# A nanobody against a DUF2508 domain-containing protein

The target is a DUF2508 domain-containing protein from Oscillospiraceae: MKEAFGPADNIADGKMYLRLAADMDNRIAELRDRFNSTGDMQFYYKIQELKKIRREHRDTAALLLRRGELREREKAGKGEHCR

The starting nanobody, numbered sequentially like the target: QVQLVESGGGLVQAGGTLKLSCAASGSWYSIVSMAWYRQAPGKQRELVASITSGGSTNYADSVKGRFTISKDNAENTLYLRMNSLKPEDTAVYYCKARGFEGLRGYYYWGQGTQVTVSS

The two are predicted to dock like this:
Amino acid sequence: MKEAFGPADNIADGKMYLRLAADMDNRIAELRDRFNSTGDMQFYYKIQELKKIRREHRDTAALLLRRGELREREKAGKGEHCR
Amino acid sequence: QVQLVESGGGLVQAGGTLKLSCAASGSWYSIVSMAWYRQAPGKQRELVASITSGGSTNYADSVKGRFTISKDNAENTLYLRMNSLKPEDTAVYYCKARGFEGLRGYYYWGQGTQVTVSS
Repeated sequence: MKEAFGPADNIADGKMYLRLAADMDNRIAELRDRFNSTGDMQFYYKIQELKKIRREHRDTAALLLRRGELREREKAGKGEHCR
Repeated sequence: QVQLVESGGGLVQAGGTLKLSCAASGSWYSIVSMAWYRQAPGKQRELVASITSGGSTNYADSVKGRFTISKDNAENTLYLRMNSLKPEDTAVYYCKARGFEGLRGYYYWGQGTQVTVSS
């Protein structure tokens, strides 16, 4: 069963995506050590997959953080524009 | 999309041990945190243990020292190892995940697995 978690907070969600991307750094480092010690190409291919996912998480985080920052500035009446 | 399936429940004598599993299909890499909840007959569903994607854990006071939550990212599986089981641990145990599909956040629930601890 799936329940949507309300659309509450773009900044908080963006920070969570950054945390997911940071967790990929740790996983990649572990796989790199295994690749260096074993030479097994399966670790190399897995690293490339995780790098792609990490980039996707970082891109999503940036989008959410920019949207959230813009909304906070508009609510505060500062009138700044972001693209 | 993420689907959660629990397994490993059953009937066990007090003092016994069980290991619950929660298999996640779909994108495990978008899961921010996972948790085990339980619901005994006539009671509200309660948090048992939680774990974040980075490995930080939290436990209900009633299970600390007896239960261990863990995850295996290679198998996309969450575990709950339950030691020193008591009759009061009898409940349906549910797996819960919090994660994202694109820009939308979701909670995901499994169907539950029954744990029965006989005295």

Every structure and outcome here is a computed prediction, not a laboratory measurement.

## The CDR loops and the target's helices

Round 1. What does Tyr29Asp/Ser30Leu/Leu103Pro, spanning CDR1 and CDR3, do to the starting design?

Result: It underperforms badly in silico, with no reliable binding pose. In the incumbent, our best design so far, Tyr29 lies against the target's Met24, Leu50 and Ile53, and Leu103 against its Leu63 and Leu64. Charge and proline may suit these hydrophobic patches poorly, though their effects cannot be separated.

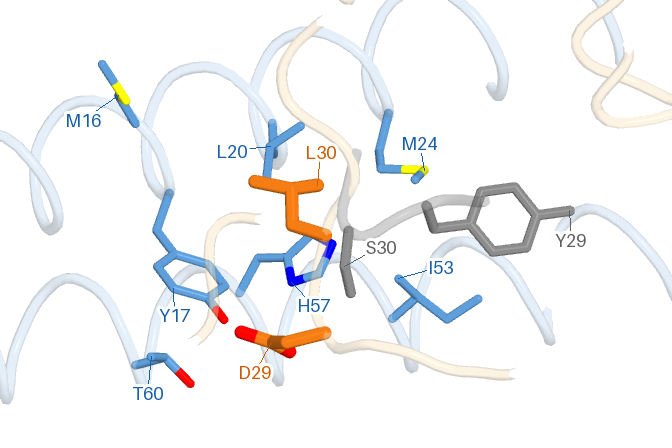
Tyr29Asp and Ser30Leu overlaid on the earlier pose near target Leu20, Met24 and His57, with old side chains gray, new ones orange and target residues blue. Here and below, any dashes link polar atoms that lie close in one sampled model; some don't hold up in repeat predictions, and the text doesn't count them.

Round 2. How does Gly54Leu/Arg98Ser/Phe100Met, in CDR2 and CDR3, fare?

Result: The variant underperforms, and its placement is uncertain. The incumbent's Arg98 rests on target Phe5 and Met16, and its Phe100 on Asp13, Met16 and Tyr17. Shortening one and taking the ring from the other could weaken this shared patch.

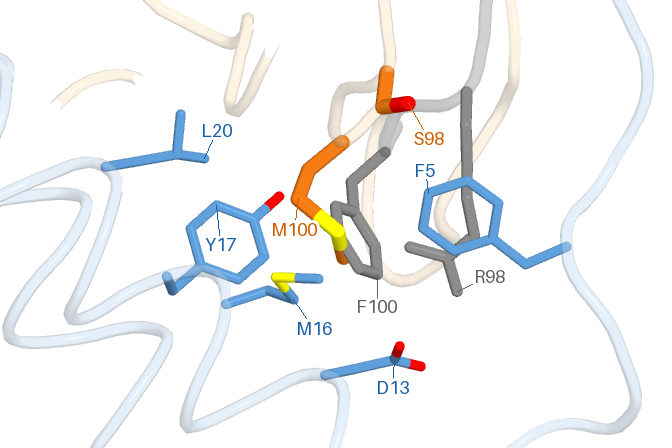
Phe100Met and Arg98Ser with target Phe5, Met16 and Tyr17.

Round 3. What about Tyr29Phe/Ser30Leu/Gly105Leu?

Result: It underperforms by a wide margin, without a dependable pose. Phenylalanine lacks the hydroxyl available to Tyr29 for its hydrogen bond to target Lys46. Leucine also adds bulk where Gly105 pairs its backbone with target Phe5, so there is more than one suspect.

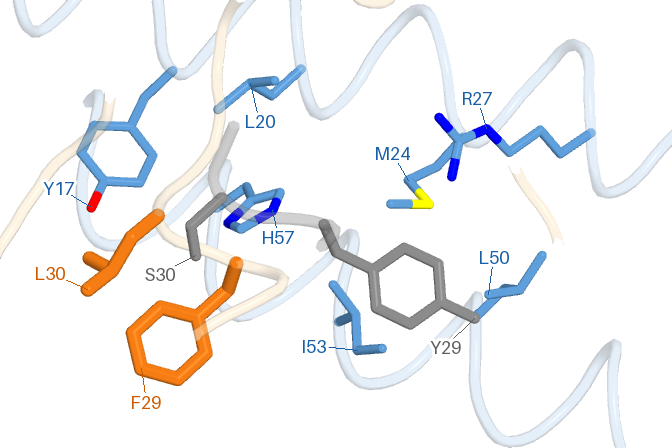
Tyr29Phe and Ser30Leu laid onto the earlier pose, near target Leu20, Ile53 and His57.

Round 4. What follows from Arg104Gly alone, in CDR3?

Result: The design underperforms and cannot be docked with confidence. Arg104 only grazes target Ala4, so contacts explain little. Another glycine beside Gly105 might leave the loop too flexible.

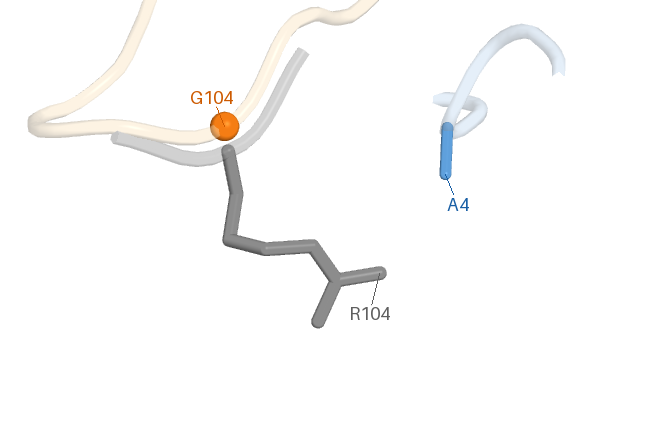
Arg104Gly beside target Ala4.

## CDR3 and the target's N-terminal loop

Round 5. How does Arg98Gly/Tyr106Met/Tyr107Val compare?

Result: It underperforms heavily, yielding no trustworthy pose. Tyr106 lies along target Lys2, Glu3 and Ala4, while Tyr107 and Arg98 both touch Phe5. Trimming them together probably removes much of the surface supporting this target loop.

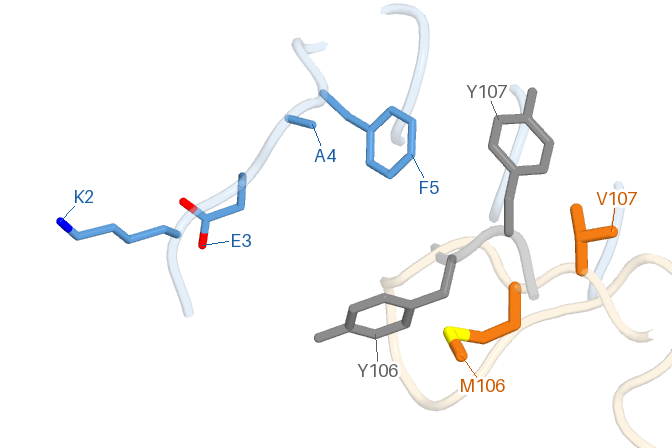
Tyr107Val and Tyr106Met along target Lys2 to Phe5.

## CDR1 and CDR2 on the helical face

Round 6. What happens with Ser30Leu/Val32Thr/Gly54Glu?

Result: This variant outperforms in silico and becomes the incumbent. Where Ser30 only skimmed the target, Leu30 packs against its Tyr17 and His57. Thr32 keeps valine's contacts with Met16 and Leu20, and Glu54 forms a salt bridge with target Arg19. The new packing and charge pairing plausibly outweigh Tyr29's lost contacts with Met24, Lys46 and Leu50, but no single substitution can take the credit.

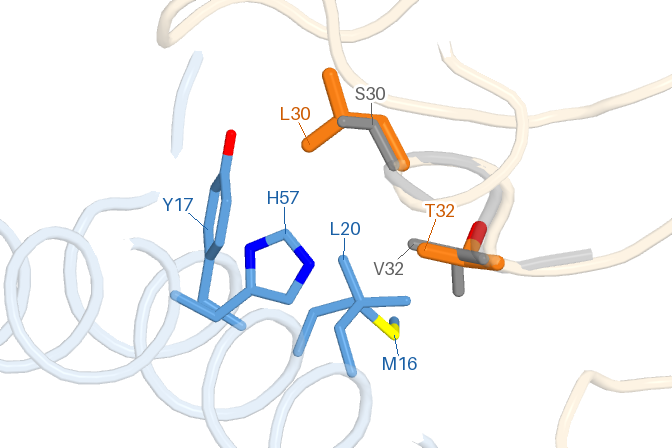
Val32Thr and Ser30Leu with target Met16, Tyr17, Leu20 and His57.

## The edges of the interface

Round 7. What does Tyr108Val do at the end of CDR3?

Result: It underperforms sharply, and no convincing pose emerges. Tyr108 rests against target Lys2. Valine is short, branched near the backbone and nonpolar, perhaps a poor partner for a lysine.

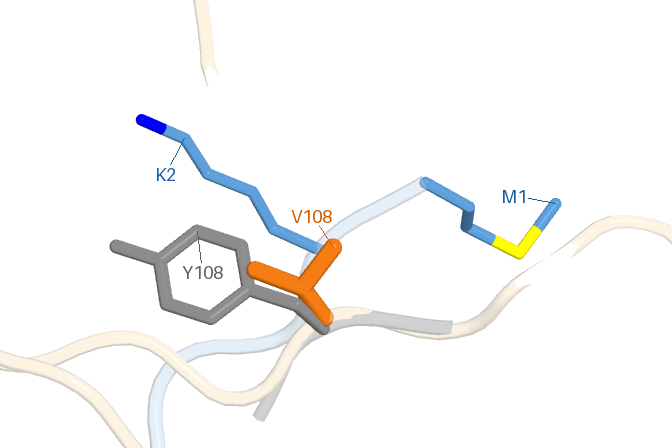
Tyr108Val superimposed on the earlier pose, beside target Met1 and Lys2.

Round 8. And Ser53Asp, in CDR2?

Result: This also underperforms by a large margin, with the pose unresolved. Ser53 sits at the fringe of target Arg19 and Asp23, and in the starting design it hydrogen-bonds to Asp23. A carboxylate here probably repels that aspartate, despite the nearby arginine.

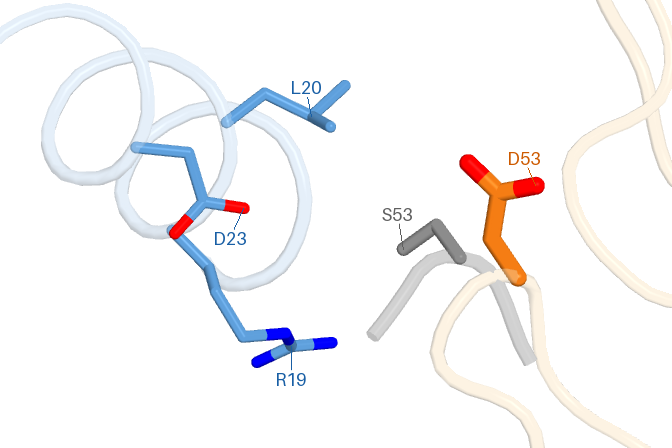
Ser53Asp near target Arg19, Leu20 and Asp23.

Round 9. How does Tyr108Asn fare?

Result: Asparagine outperforms tyrosine and is carried forward. It still packs against target Lys2, so the contacts alone do not explain the gain. The ring is evidently dispensable, and a polar amide may suit the lysine better than valine does.

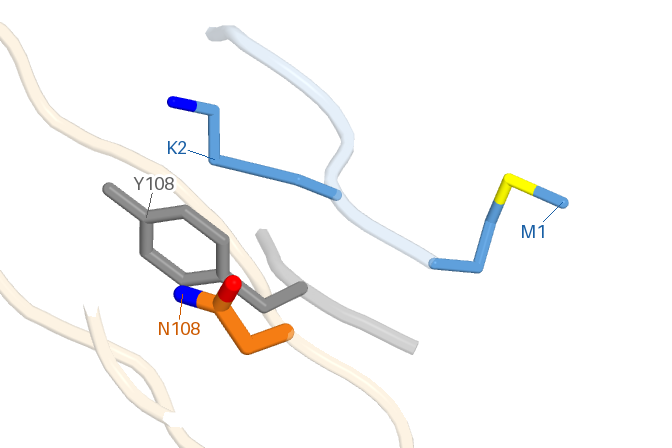
Tyr108Asn beside target Met1 and Lys2.

## Side-chain size and charge across the loops

Round 10. What comes of Phe100Tyr/Gly105Ala/Tyr107Asp, all in CDR3?

Result: The combination underperforms severely and has no credible pose. It adds a hydroxyl to the ring that meets target Asp13, Met16 and Tyr17, and alters both residues whose backbones pair with Glu3 and Phe5. This round cannot tell us which change matters.

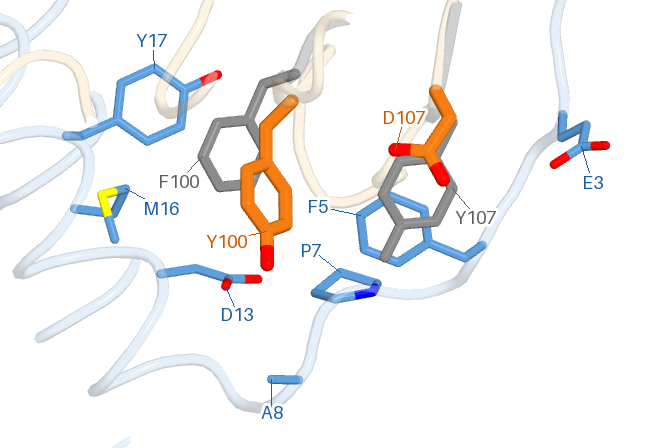
Phe100Tyr and Tyr107Asp placed on the earlier pose, with target Glu3, Phe5, Met16 and Tyr17.

Round 11. What about Thr32Ile/Glu54Lys/Gly102Asn, one substitution in each CDR?

Result: It underperforms markedly. Ile32 still touches target Met16 and Leu20, but Lys54 loses the salt bridge to Arg19, as expected for like charges. Asn102 loses glycine's backbone hydrogen bond to Tyr17, and Leu30 leaves Tyr17 and His57. New framework contacts, including a salt bridge from Asp72 to target Arg34, suggest the nanobody has shifted.

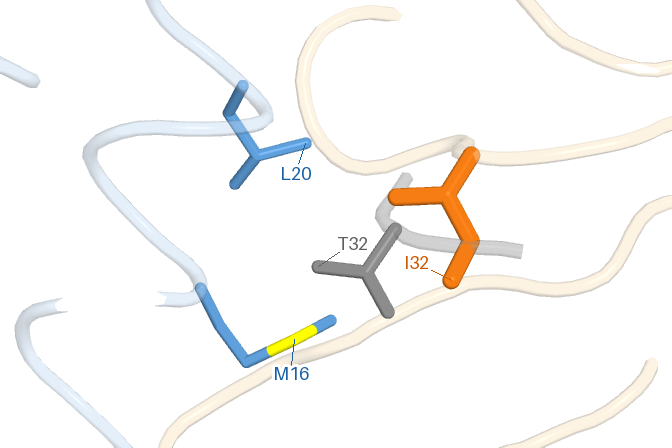
Thr32Ile with target Met16 and Leu20.

Round 12. How does Leu30Gln/Phe100Ile/Gly105Met compare?

Result: It underperforms greatly, with no secure placement. Leu30 and Phe100 both pack against target Tyr17, so making one polar and the other nonaromatic may undermine that patch. Methionine also adds a long side chain beside the backbone pairing with Phe5.

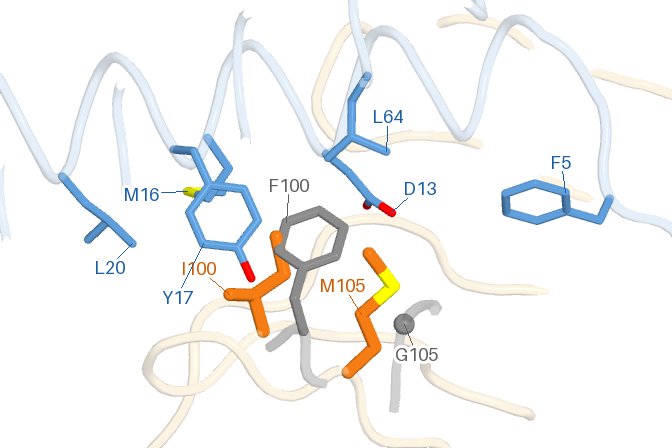
Phe100Ile and Gly105Met near target Phe5, Met16 and Tyr17.

## The backbone pairing with Glu3 and Phe5

Round 13. What does Tyr107Asp do by itself?

Result: The variant underperforms by a wide margin. Asp107 keeps the backbone hydrogen bond to target Glu3 and still touches Phe5, while the binder's Trp28 loses contact with Met24. These contacts explain little, though an acid held near Glu3 could be unfavorable.

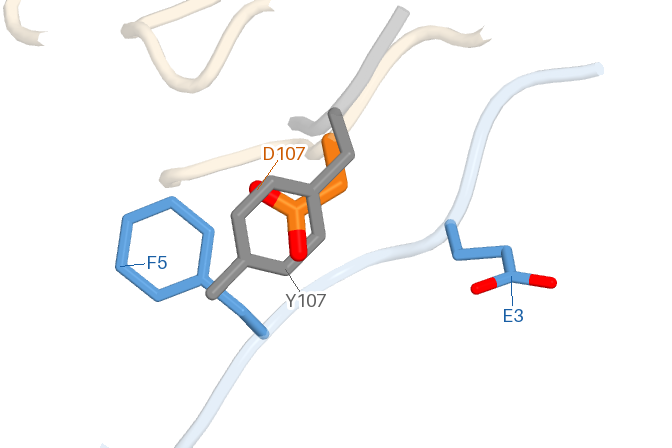
Tyr107Asp beside target Glu3 and Phe5.

Round 14. And Gly99Ala/Gly105Ala/Tyr107Asp together?

Result: This set outperforms the incumbent and replaces it. Ala99 makes no lasting target contact, Ala105 keeps the backbone bond to Phe5, and Asp107 withdraws from Glu3, merely brushing Lys2 and Phe5. Phe100 gains contact with target Leu20, Leu103 with Leu63, and Arg104 with Ala4. In exchange, Trp28 leaves Met24, Asn108 stops packing on Lys2, and Trp109 loses its backbone bond to Met1.

The alanines may stiffen CDR3 in a shape that accommodates Asp107, which underperforms alone. Round 10 shares Ala105 and Asp107, so the contrast points to Ala99, to keeping Phe100, or to both.

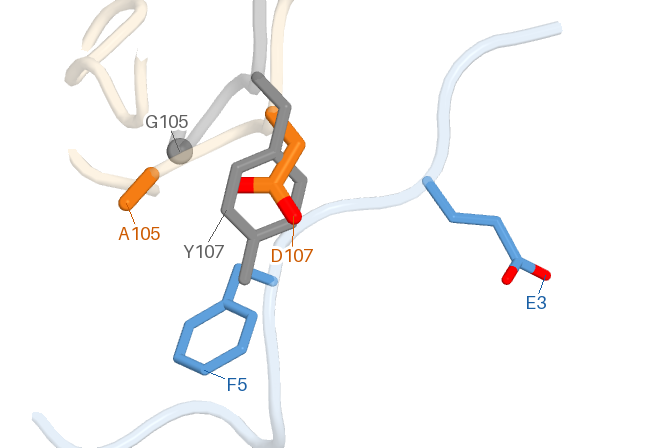
Tyr107Asp and Gly105Ala with target Glu3 and Phe5.

## Across the helical face and the N-terminal loop

Round 15. What happens with Thr32Ile/Glu54Gly/Asn108Tyr, which restores two starting residues?

Result: It underperforms. Ile32 touches target Met16 but no longer Leu20, and Gly54 swaps glutamate's now faint contact with Arg19 for a faint one with Asp23. Tyr108 packs against Lys2 where Asn108 hydrogen-bonds to it. Backbone bonds to Glu3 and Met1 return, and Arg104 leaves Ala4. More backbone pairing evidently need not mean a better design.

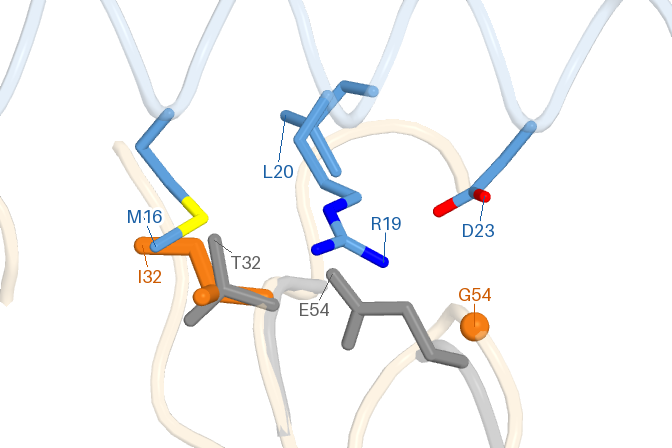
Thr32Ile and Glu54Gly near target Met16, Arg19, Leu20 and Asp23.

Round 16. What does Ala105Leu do alone?

Result: Leucine underperforms alanine by a large margin. It keeps the backbone bond to target Phe5 and adds packing on Phe5 and Met16, but Leu103 loses Leu63 and Arg104 loses Ala4. The extra bulk seems to displace its neighbors, which would also fit the large side chains tried here in rounds 3 and 12.

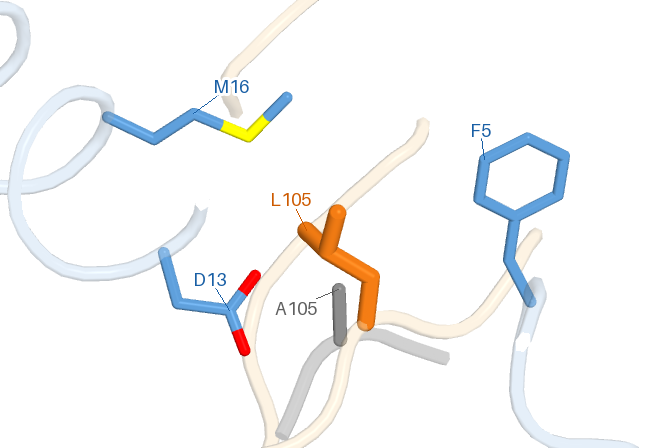
Ala105Leu with target Phe5, Asp13 and Met16.

Round 17. How does Tyr29Phe/Glu101Leu/Ala105Leu fare?

Result: It underperforms substantially. Phe29 preserves tyrosine's contacts with target Ile53 and His57, and Trp28 regains Met24, but Leu101 gives up the salt bridge to Lys2. Leu105 again packs on Phe5 and Met16 as Leu103 loses Leu63. Since Ala105Leu is costly alone, the other substitutions cannot be judged.

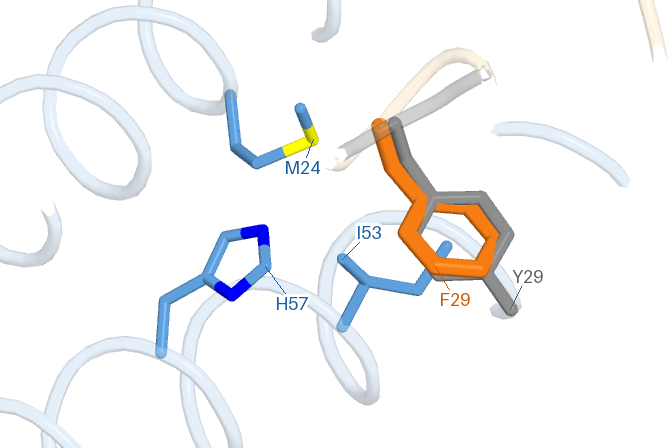
Tyr29Phe near target Met24, Ile53 and His57.

Round 18. What about Leu30Gly/Ile31Tyr/Glu54Asp, in CDR1 and CDR2?

Result: The design underperforms steeply, and its pose is indeterminate. Glycine removes the side chain that packs against target Tyr17 and His57. Tyrosine adds bulk where Ile31 just reaches Leu20, and aspartate shortens the reach toward Arg19. Any of these could contribute.

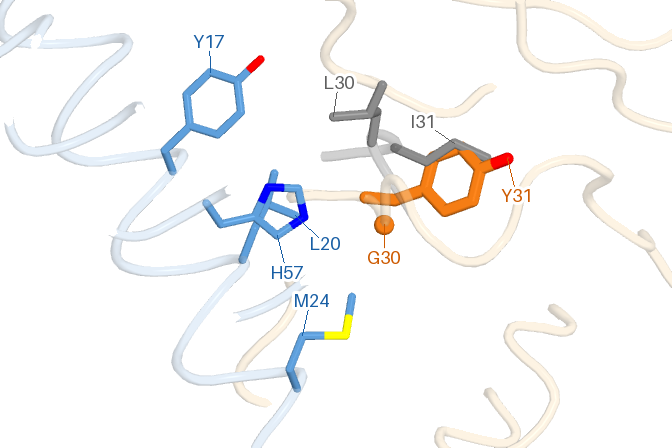
Leu30Gly and Ile31Tyr with target Tyr17, Leu20 and His57.

Round 19. How does Arg98Ser/Phe100Tyr/Asn108Ile, within CDR3, compare?

Result: It underperforms by a large margin, with no reliable pose. Serine shortens the residue resting on target Phe5, and tyrosine adds polarity where Phe100 meets Met16, Tyr17 and Leu20. Isoleucine cannot make asparagine's side-chain hydrogen bond to Lys2, and resembles the valine of round 7.

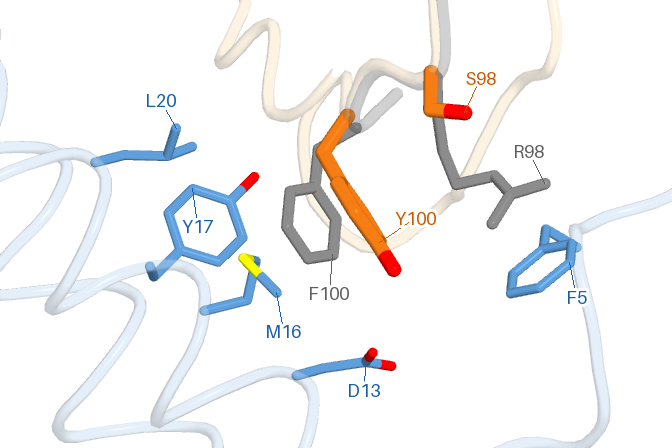
Phe100Tyr and Arg98Ser overlaid on the earlier pose, near target Phe5, Met16, Tyr17 and Leu20.

## What this target wants

The best design comes from round 14 and carries Ser30Leu/Val32Thr/Gly54Glu/Gly99Ala/Gly105Ala/Tyr107Asp/Tyr108Asn. It far outperforms the start in silico, although its predicted interface is only moderately confident.

Its sequence: QVQLVESGGGLVQAGGTLKLSCAASGSWYLITSMAWYRQAPGKQRELVASITSEGSTNYADSVKGRFTISKDNAENTLYLRMNSLKPEDTAVYYCKARAFEGLRAYDNWGQGTQVTVSS

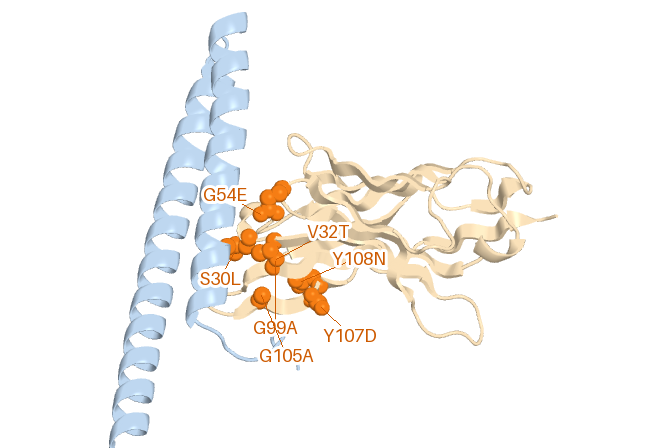
The whole final complex, with the target pale blue, the binder pale orange and side chains that differ from the start as orange spheres.

On the target's helices, the predictions favor hydrophobic packing: binder Trp28 against Arg27 and Leu50, Tyr29 against Ile53, Leu30 against Tyr17 and His57, Phe100 against Met16, Tyr17 and Leu20, and Leu103 against Leu63 and Leu64. Compact Thr32 also meets Met16 and Leu20, and Gly102 bonds to Tyr17 through its backbone. Every variant replacing Phe100 underperforms, though always alongside other changes. In CDR2, the predictions favor neutral Ser53 facing target Asp23 and, more tentatively, Glu54 near Arg19.

Along the target's N-terminal loop, they favor a small residue at binder position 105 for backbone pairing with Phe5, supported by the long side chains of Arg98, Arg104 and Tyr106. Target Lys2 finds polar partners in Glu101 and Asn108.

The predictions disfavor aspartate at binder position 53, glycine at 104, bulk at 105 and branched hydrophobic residues at 108. Asp107 is favored only together with Ala99 and Ala105, so those substitutions are best kept as a set.